# Substitutions in a nanobody designed against a phage tail assembly chaperone-like protein

The target is a phage tail assembly chaperone-like domain-containing protein from Candidatus Lambdaproteobacteria bacterium RIFOXYD2_FULL_50_16.

Target sequence, possibly a single domain: MYKKQIFDDSVIRLDDHTFIPADPANRDWQTYQAWLAEGNQPEPAETDTQKQARLLGYLKTRRNRLLAESDPMVLPDFPGGVTQATLAYRQVLRDLPARFNSLASLEALTETDWPQRP

Starting nanobody, numbered sequentially along the chain: QVQLVESGGGSVQAGGSLRLSCAASGYDLGIYIVGWFRQAPGKEREGVAALDSFDGTTYYADSVKGRFTVSLDNAKNTVYLQMNSLKPEDTALYYCAAEFSVYSSEYLGELKVYWGQGTQVTVSA

The two are predicted to dock like this:
């Protein structure tokens, strides 16, 4: 059983987790080509489930960074004090993973969905 | 914006070890799939090792299995390739590659594969 991979035309043999180079002189590549000629198809490089997890992971990574960067703004001694705008900004950030919880919604996410830092 | 920089290459005697590093820089990076590739003079670039951070699965070329180990330090956005029991056949320019999602109005959620500039490994008999 084989799987496509994202970097180039080479494939992964799933049985033993081996890279097989896309080289006509390579014996394993020749075996893969014969397997294709029998009407078989490799697994895709990324499934919809994997794509959803990846996009959600990137959303959470950016969200966590933005929350961390705003942490000083909610300290009691922050210049100008803690504002409602800052609390709302942080709440929108915390709510993003629930709002974008499907592949379709994650694919529709744009820069305008991110709140602006007060 | 996204940049991959390899380091740790050099010259070593057969049987020796080297550890390559690939540092990723940029905002909001989430490394999903990472790979190491190599190209010897006069040959095509070939995959050496990869790590799928989704499930932690690692993949290796037959020629390096048991000798090379790929790993990822997410906290540092750095990919490592530990190369043990080096052979003259391992002499090549080594590249890292990584897949990132890029958040922009133009490329939101699109898979983008980025390549480093390479670091030379030379193994003498």
């Amino acid at each position: 059983m084989y799987k496509k991979q994202i970097f180039d035309d080479s494939v992964i043999r799933l049985d033993d987790h081996t890279f097989i180079p896309a080289d006509p002189a390579n014996r394993d590549w020749q075996t893969y080509q014969a397997w294709l000629a029998e009407g078989n198809q490799p697994e895709p490089a990324e499934t919809d489930t994997q794509k959803q997890a990846r996009l959600l992971g990137y959303l959470k990574t950016r969200r966590n960074r933005l929350l961390a960067e705003s942490d000083p703004m909610v300290l009691p001694d922050f210049p100008g004090g803690v504002t409602q705008a800052t609390l709302a900004y942080r709440q929108v950030l915390r709510d993003l993973p629930a709002r974008f919880n499907s592949l379709a919604s994650l694919e529709a996410l744009t820069e305008t969905d991110w709140p602006q830092r007060p | 914006q996204v940049q991959l920089v390899e380091s740790g290459g050099g010259s070593v005697q057969a049987g020796g070890s080297l550890r390559l590093s690939c540092a990723a820089s940029g905002y909001d990076l989430g490394i999903y799939i990472v790979g190491w590739f190599r190209q010897a003079p006069g040959k095509e670039r070939e995959g050496v090792a990869a790590l799928d951070s989704f499930d932690g699965t690692t993949y290796y070329a037959d020629s390096v299995k048991g000798r090379f180990t790929v790993s990822l330090d997410n906290a540092k956005n750095t990919v490592y390739l530990q190369m043990n029991s080096l052979k003259p056949e391992d002499t090549a320019l080594y590249y890292c590659a990584a897949e990132f999602s890029v958040y922009s109005s133009e490329y939101l959620g699109e898979l983008k594969v980025y390549w480093g500039q390479g670091t030379q490994v030379t193994v003498s008999a």

All structures and binding changes described here are computed, and none is confirmed by measurement.

## Trial 1: position 99

The starting design is the first reference. Isoleucine goes in place of its CDR3 residue Glu99, which rests against target Ile6. With this substitution, what we see is looser predicted binding. The variant cannot be placed reliably on the target, so its contacts offer no explanation, and Glu99 stays.

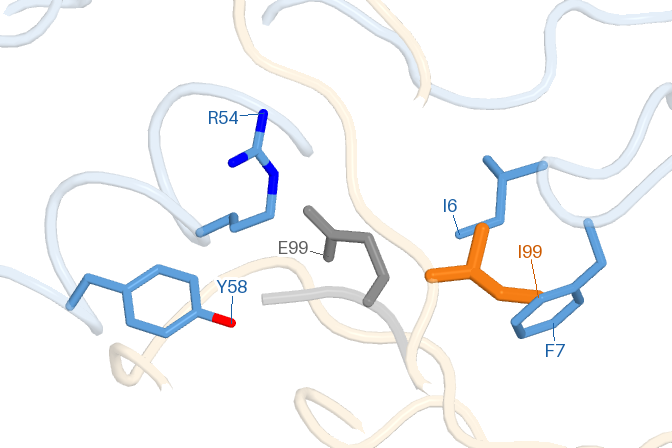
Isoleucine (orange) in place of Glu99 (gray), overlaid on the earlier pose, with target Ile6, Phe7, Arg54 and Tyr58 (blue). In every panel, a dashed line is a polar contact in that particular model; the text follows the consensus of the predictions, so the two can differ.

## Trial 2: positions 58, 104 and 113

Histidine goes in place of Thr58 in CDR2, with arginine for Ser104 and methionine for Val113 in CDR3. The threonine grazes target His17, the serine grazes target Glu111, and the valine lies against target Ile6 and Phe7. Seemingly, the variant's predicted affinity is far lower than the reference's. Its binding geometry is uncertain, and no single substitution can be blamed.

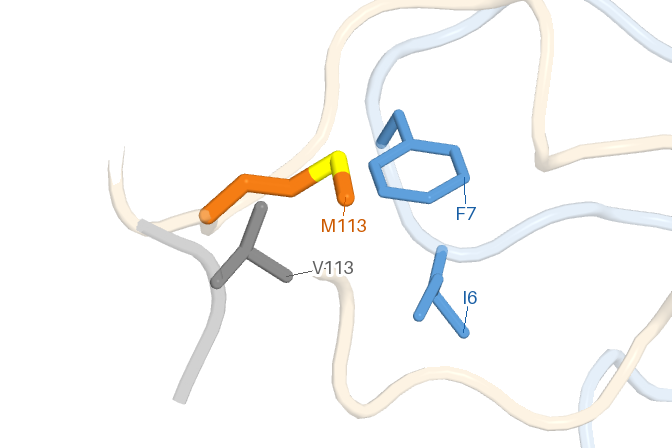
Methionine in place of Val113, overlaid on the earlier pose, with target Ile6 and Phe7.

## Trial 3: position 27

Phenylalanine in place of Tyr27 removes the hydroxyl from a CDR1 ring that leans on target Arg65. Here the substitution lowers predicted binding. The hydroxyl may suit this charged neighbour, but without a dependable model of the complex the cause remains open.

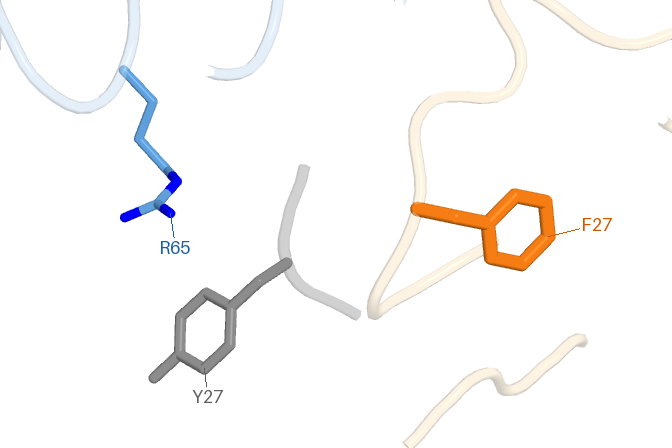
Phenylalanine in place of Tyr27, overlaid on the earlier pose, with target Arg65.

## Trial 4: position 52

Glutamate goes in place of Asp52, a CDR2 residue that forms a salt bridge with target Lys3. If this goes ahead, the reference is predicted to be outperformed as a binder. The bridge persists, although binder Phe54, Thr57 and Ser101 lose interactions elsewhere. The longer side chain may reach the lysine more comfortably, but the contacts alone do not explain the gain. This variant becomes the reference.

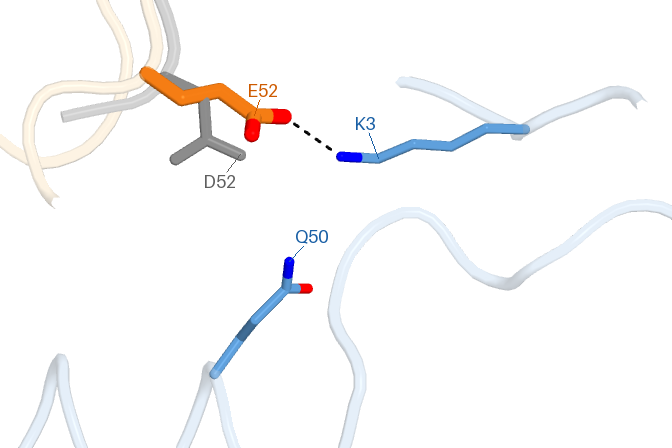
Glutamate in place of Asp52, with target Lys3 and Gln50.

## Trial 5: positions 32, 103 and 111

Tryptophan goes in place of Tyr32 in CDR1, which hydrogen-bonds to target Glu46 and the Gln50 backbone and touches Arg54. In CDR3, aspartate replaces Tyr103, which contacts target Tyr58, Arg62 and Glu111, and phenylalanine replaces Leu111, which contacts target Glu46 and Arg54. The variant's modelled grip is tighter than before.

Trp32 lies against target Ala53 and Arg54, while Phe111 additionally reaches target Ile6. Asp103 touches target Arg62 and forms a salt bridge with Arg65. An acid plausibly suits these helical arginines, though the credit cannot be divided here. All three substitutions enter the reference.

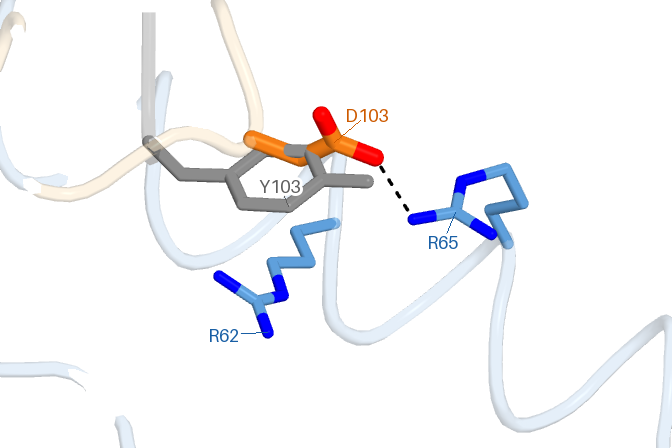
Aspartate in place of Tyr103, with the old binder overlaid on the new pose, beside target Arg62 and Arg65.

## Trial 6: position 32

Aspartate goes in place of Trp32, whose ring covers target Ala53 and Arg54. If we introduce it, we can expect looser binding. The aspartate only brushes that arginine, and binder Phe54 loses target Ala53. A broad ring apparently serves this helix surface better than a short acid, even beside a positive charge.

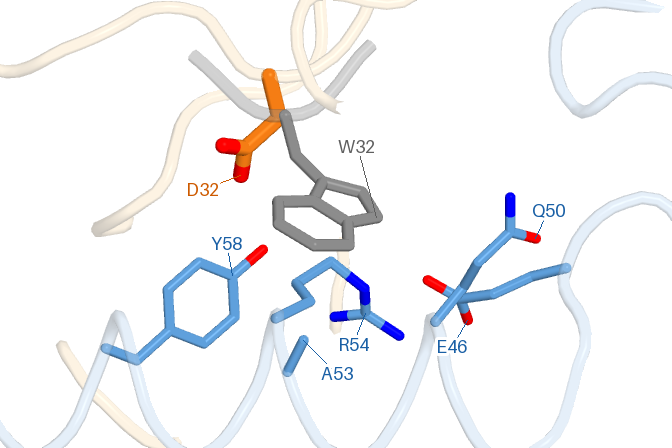
Aspartate in place of Trp32, with target Glu46, Gln50, Ala53, Arg54 and Tyr58.

## Trial 7: positions 57, 104 and 107

Tyrosine goes in place of Thr57 in CDR2, with arginine for Ser104 and isoleucine for Tyr107 in CDR3. The old residues make only glancing contact with target His17, Arg62 and Tyr58, respectively. The variant's computed affinity seems about the same as the reference's.

Tyr57 settles against target His17 and Arg104 hydrogen-bonds to target Tyr58, but Ile107 finds no lasting partner and binder Phe54 leaves target Ala53. Gains and losses may cancel, and the reference is unchanged.

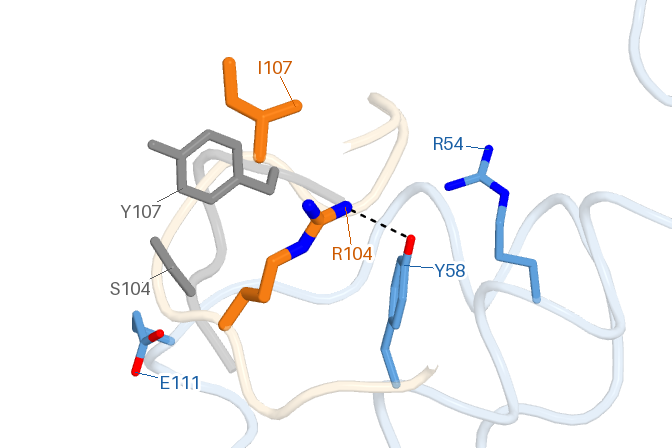
Arginine in place of Ser104 and isoleucine in place of Tyr107, with target Arg54, Tyr58 and Glu111.

## Trial 8: position 32

Tyrosine in place of Trp32 restores the original residue where tryptophan meets target Ala53 and Arg54. Here the substitution keeps predicted binding roughly steady. The tyrosine contacts target Arg54 and Tyr58 and hydrogen-bonds to the Arg54 backbone. Either ring seems adequate, suggesting that the gain in trial 5 owes more to positions 103 or 111. Trp32 stays.

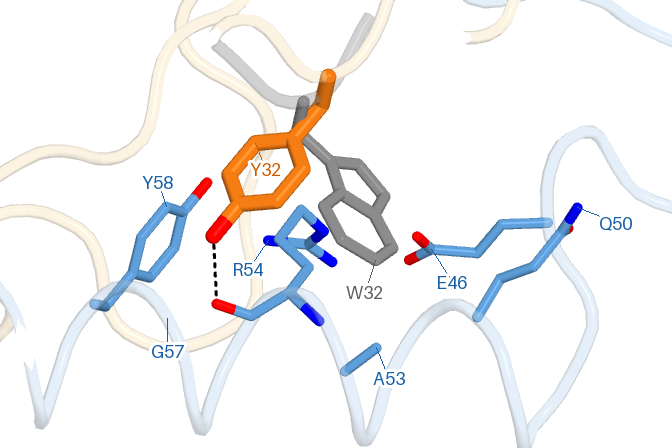
Tyrosine in place of Trp32, with target residues including Ala53, Arg54 and Tyr58.

## Trial 9: position 52

Phenylalanine goes in place of Glu52, the salt-bridge partner of target Lys3. If this goes ahead, the reference is expected to remain the better binder. The ring touches the lysine but cannot pair with its charge, which probably costs more than a new bridge between binder Asp103 and target Arg62 returns.

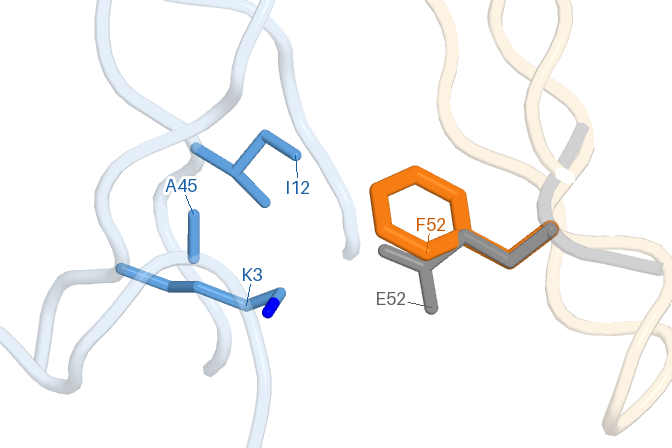
Phenylalanine in place of Glu52, with target Lys3, Ile12 and Ala45.

## Trial 10: positions 101, 104 and 111

In CDR3, isoleucine goes in place of Ser101, leucine in place of Ser104 and arginine in place of Phe111. Ser101 hydrogen-bonds to target Thr61 and the Gly57 backbone, Ser104 skims target Arg62, and Phe111 contacts target Ile6, Glu46 and Arg54. The variant's predicted grip is far tighter than before.

Ile101 lies across target Arg54, Gly57 and Tyr58. Leu104 nestles against target Tyr58, Leu59 and Arg62, with a main-chain hydrogen bond to Tyr58. Arg111 keeps the phenylalanine's partners and adds a salt bridge to target Glu46, despite the like charge of nearby Arg54. Nonpolar coverage of the helix and the new charge pair may both contribute. All three substitutions enter the reference.

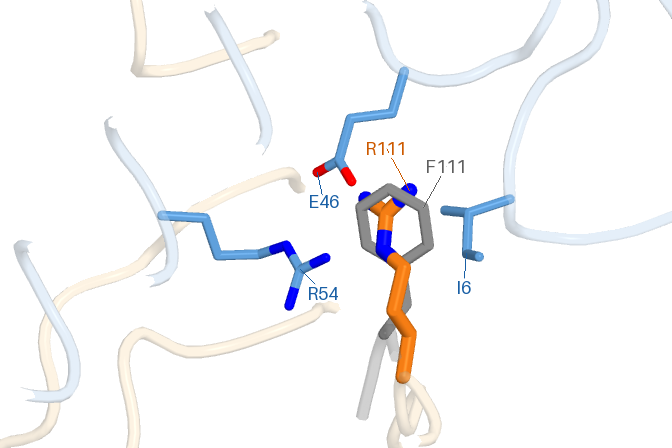
Arginine in place of Phe111, with target Ile6, Glu46 and Arg54.

## Trial 11: positions 32, 101 and 111

Tyrosine goes in place of Trp32, valine in place of Ile101 and leucine in place of Arg111. All three old residues touch target Arg54; the tryptophan also meets Gln50 and Ala53, the isoleucine Gly57 and Tyr58, and the arginine Ile6 and Glu46. With these substitutions, we see much looser computed binding.

Val101 retains only target Tyr58, and Leu111 only target Arg54, forfeiting the salt bridge. Tyr32 hydrogen-bonds to the target's Gln50 backbone. Since tyrosine is tolerated in trial 8, the shorter residues at 101 and 111 are the likelier causes.

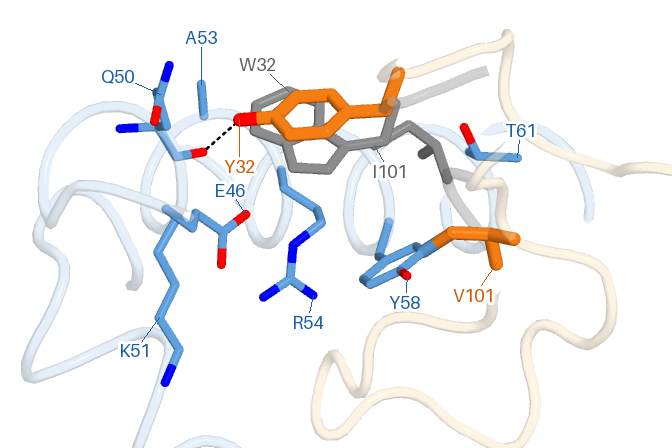
Tyrosine in place of Trp32 and valine in place of Ile101, with target residues including Gln50, Arg54 and Tyr58.

## Trial 12: position 105

Asparagine goes in place of Ser105, a CDR3 residue lying against target Arg62. Seemingly, the variant's modelled affinity falls far below the reference's. Asn105 hydrogen-bonds to target Arg62 and Glu111, but neighbouring Leu104 loses target Leu59. The larger side chain may shift the loop, trading nonpolar packing for hydrogen bonds that water could equally supply.

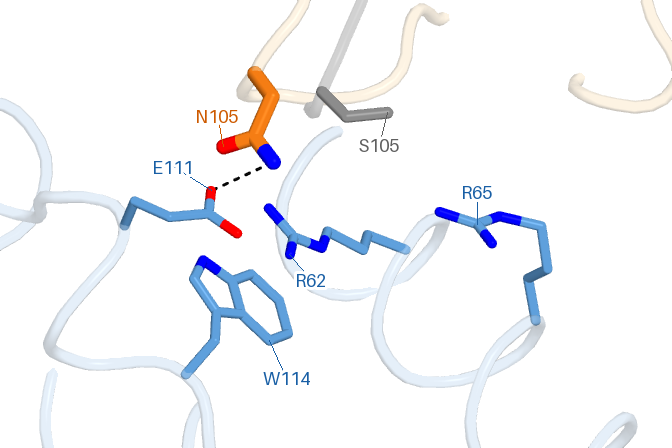
Asparagine in place of Ser105, with target Arg62, Arg65, Glu111 and Trp114.

## Trial 13: position 59

Proline goes in place of Tyr59, a CDR2 residue touching target Lys3, Ile12 and His17. Here the substitution sharply lowers predicted binding. Pro59 keeps target Ile12 and His17 and gains Phe19 but loses Lys3, while binder Asp62 loses its salt bridge to target Arg13. Proline may also strain the adjacent main-chain pairing of binder Tyr60 with the target's strand.

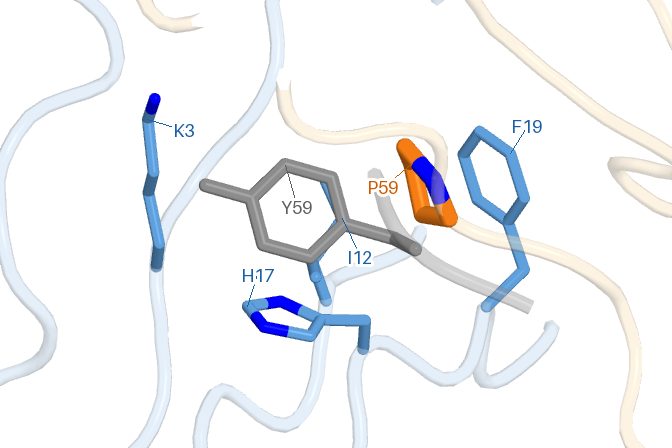
Proline in place of Tyr59, with target Lys3, Ile12, His17 and Phe19.

## Trial 14: positions 59, 99 and 105

Phenylalanine goes in place of Tyr59, aspartate in place of Glu99 and alanine in place of Ser105. The tyrosine contacts target Lys3, Ile12 and His17, the glutamate grazes target Ile6, Arg54 and Tyr58, and the serine meets target Arg62. If these go ahead, the reference is predicted to stay the better binder.

Asp99 rests on target Ile6 and Ala105 on target Arg62. Phe59, like proline, loses target Lys3, hinting that the tyrosine hydroxyl matters, although its effect is not isolated.

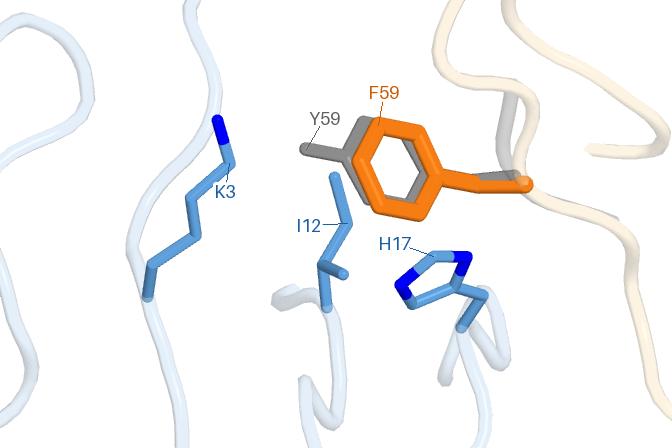
Phenylalanine in place of Tyr59, with target Lys3, Ile12 and His17.

## Trial 15: position 111

Tyrosine goes in place of Arg111, which touches target Ile6 and Arg54 and pairs with Glu46. The variant's computed grip is far looser than before. The ring touches the same residues, and binder Glu99 gains a salt bridge to target Arg54, but the bridge to Glu46 disappears and Leu104 loses target Arg62. Filling the space is apparently no substitute for positive charge.

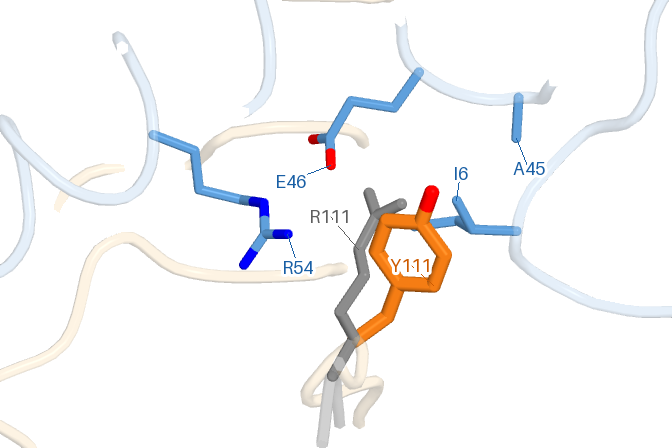
Tyrosine in place of Arg111, with target Ile6, Ala45, Glu46 and Arg54.

## Trial 16: position 103

Alanine goes in place of Asp103, which contacts target Arg62 and forms a salt bridge with Arg65. If we introduce it, we can expect far looser binding. Ala103 merely skims target Tyr58, and Leu104 loses target Leu59 and Arg62. The aspartate probably anchors this stretch of CDR3 to the helix.

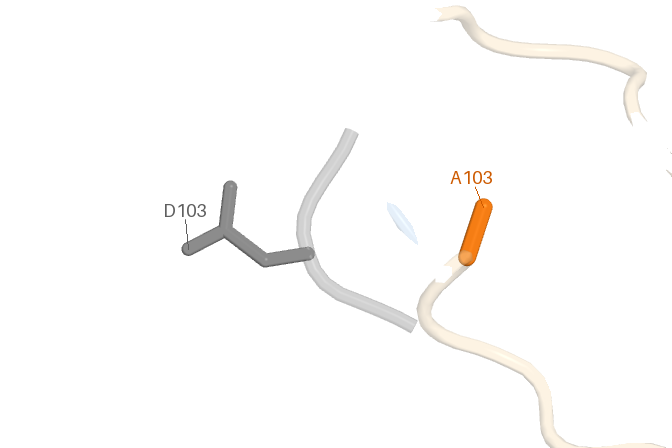
Alanine in place of Asp103, with the old binder overlaid on the new pose and no target residue near enough to draw.

## What the predictions favor

The best design comes from trial 10 and is predicted to bind far better than the start, with a confidently modelled interface. It carries Trp32, Glu52, Ile101, Asp103, Leu104 and Arg111.

Final sequence: QVQLVESGGGSVQAGGSLRLSCAASGYDLGIWIVGWFRQAPGKEREGVAALESFDGTTYYADSVKGRFTVSLDNAKNTVYLQMNSLKPEDTALYYCAAEFIVDLSEYLGERKVYWGQGTQVTVSA

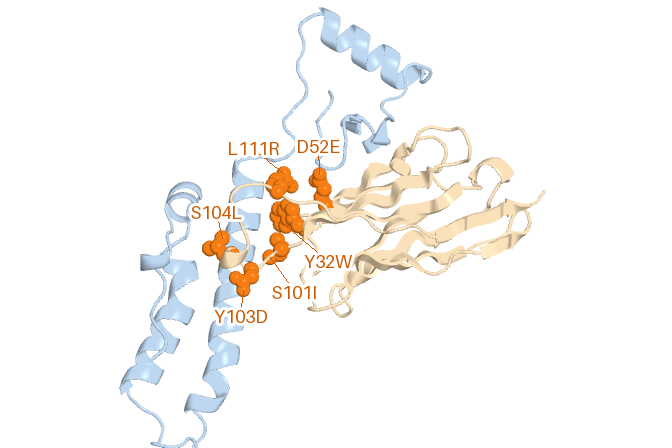
The final complex, with the target pale blue, the binder pale orange and side chains that differ from the start as orange spheres.

The predictions favor complementary charges at three binder positions: glutamate at 52 for target Lys3, aspartate at 103 for Arg65, and arginine at 111 for Glu46. Along the target's helix, from Gln50 to Arg62, they favor an aromatic ring at binder position 32, sizeable aliphatic residues at 101 and 104 (tested only in combinations), and the small serine at 105.

Binder Tyr59 suits target Lys3, Ile12 and His17, beside the main-chain pairing of binder Tyr60 with target His17 and Phe19. Binder Ile33, Phe37, Ala97, Val113 and Trp115 cover target Phe7, though none is tested alone.

The predictions disfavor neutralizing any of the three charges, or placing aspartate at 32, proline at 59 or asparagine at 105. Additional contacts appear to be of little value when they cost a salt bridge or loosen the packing of CDR3 against the helix.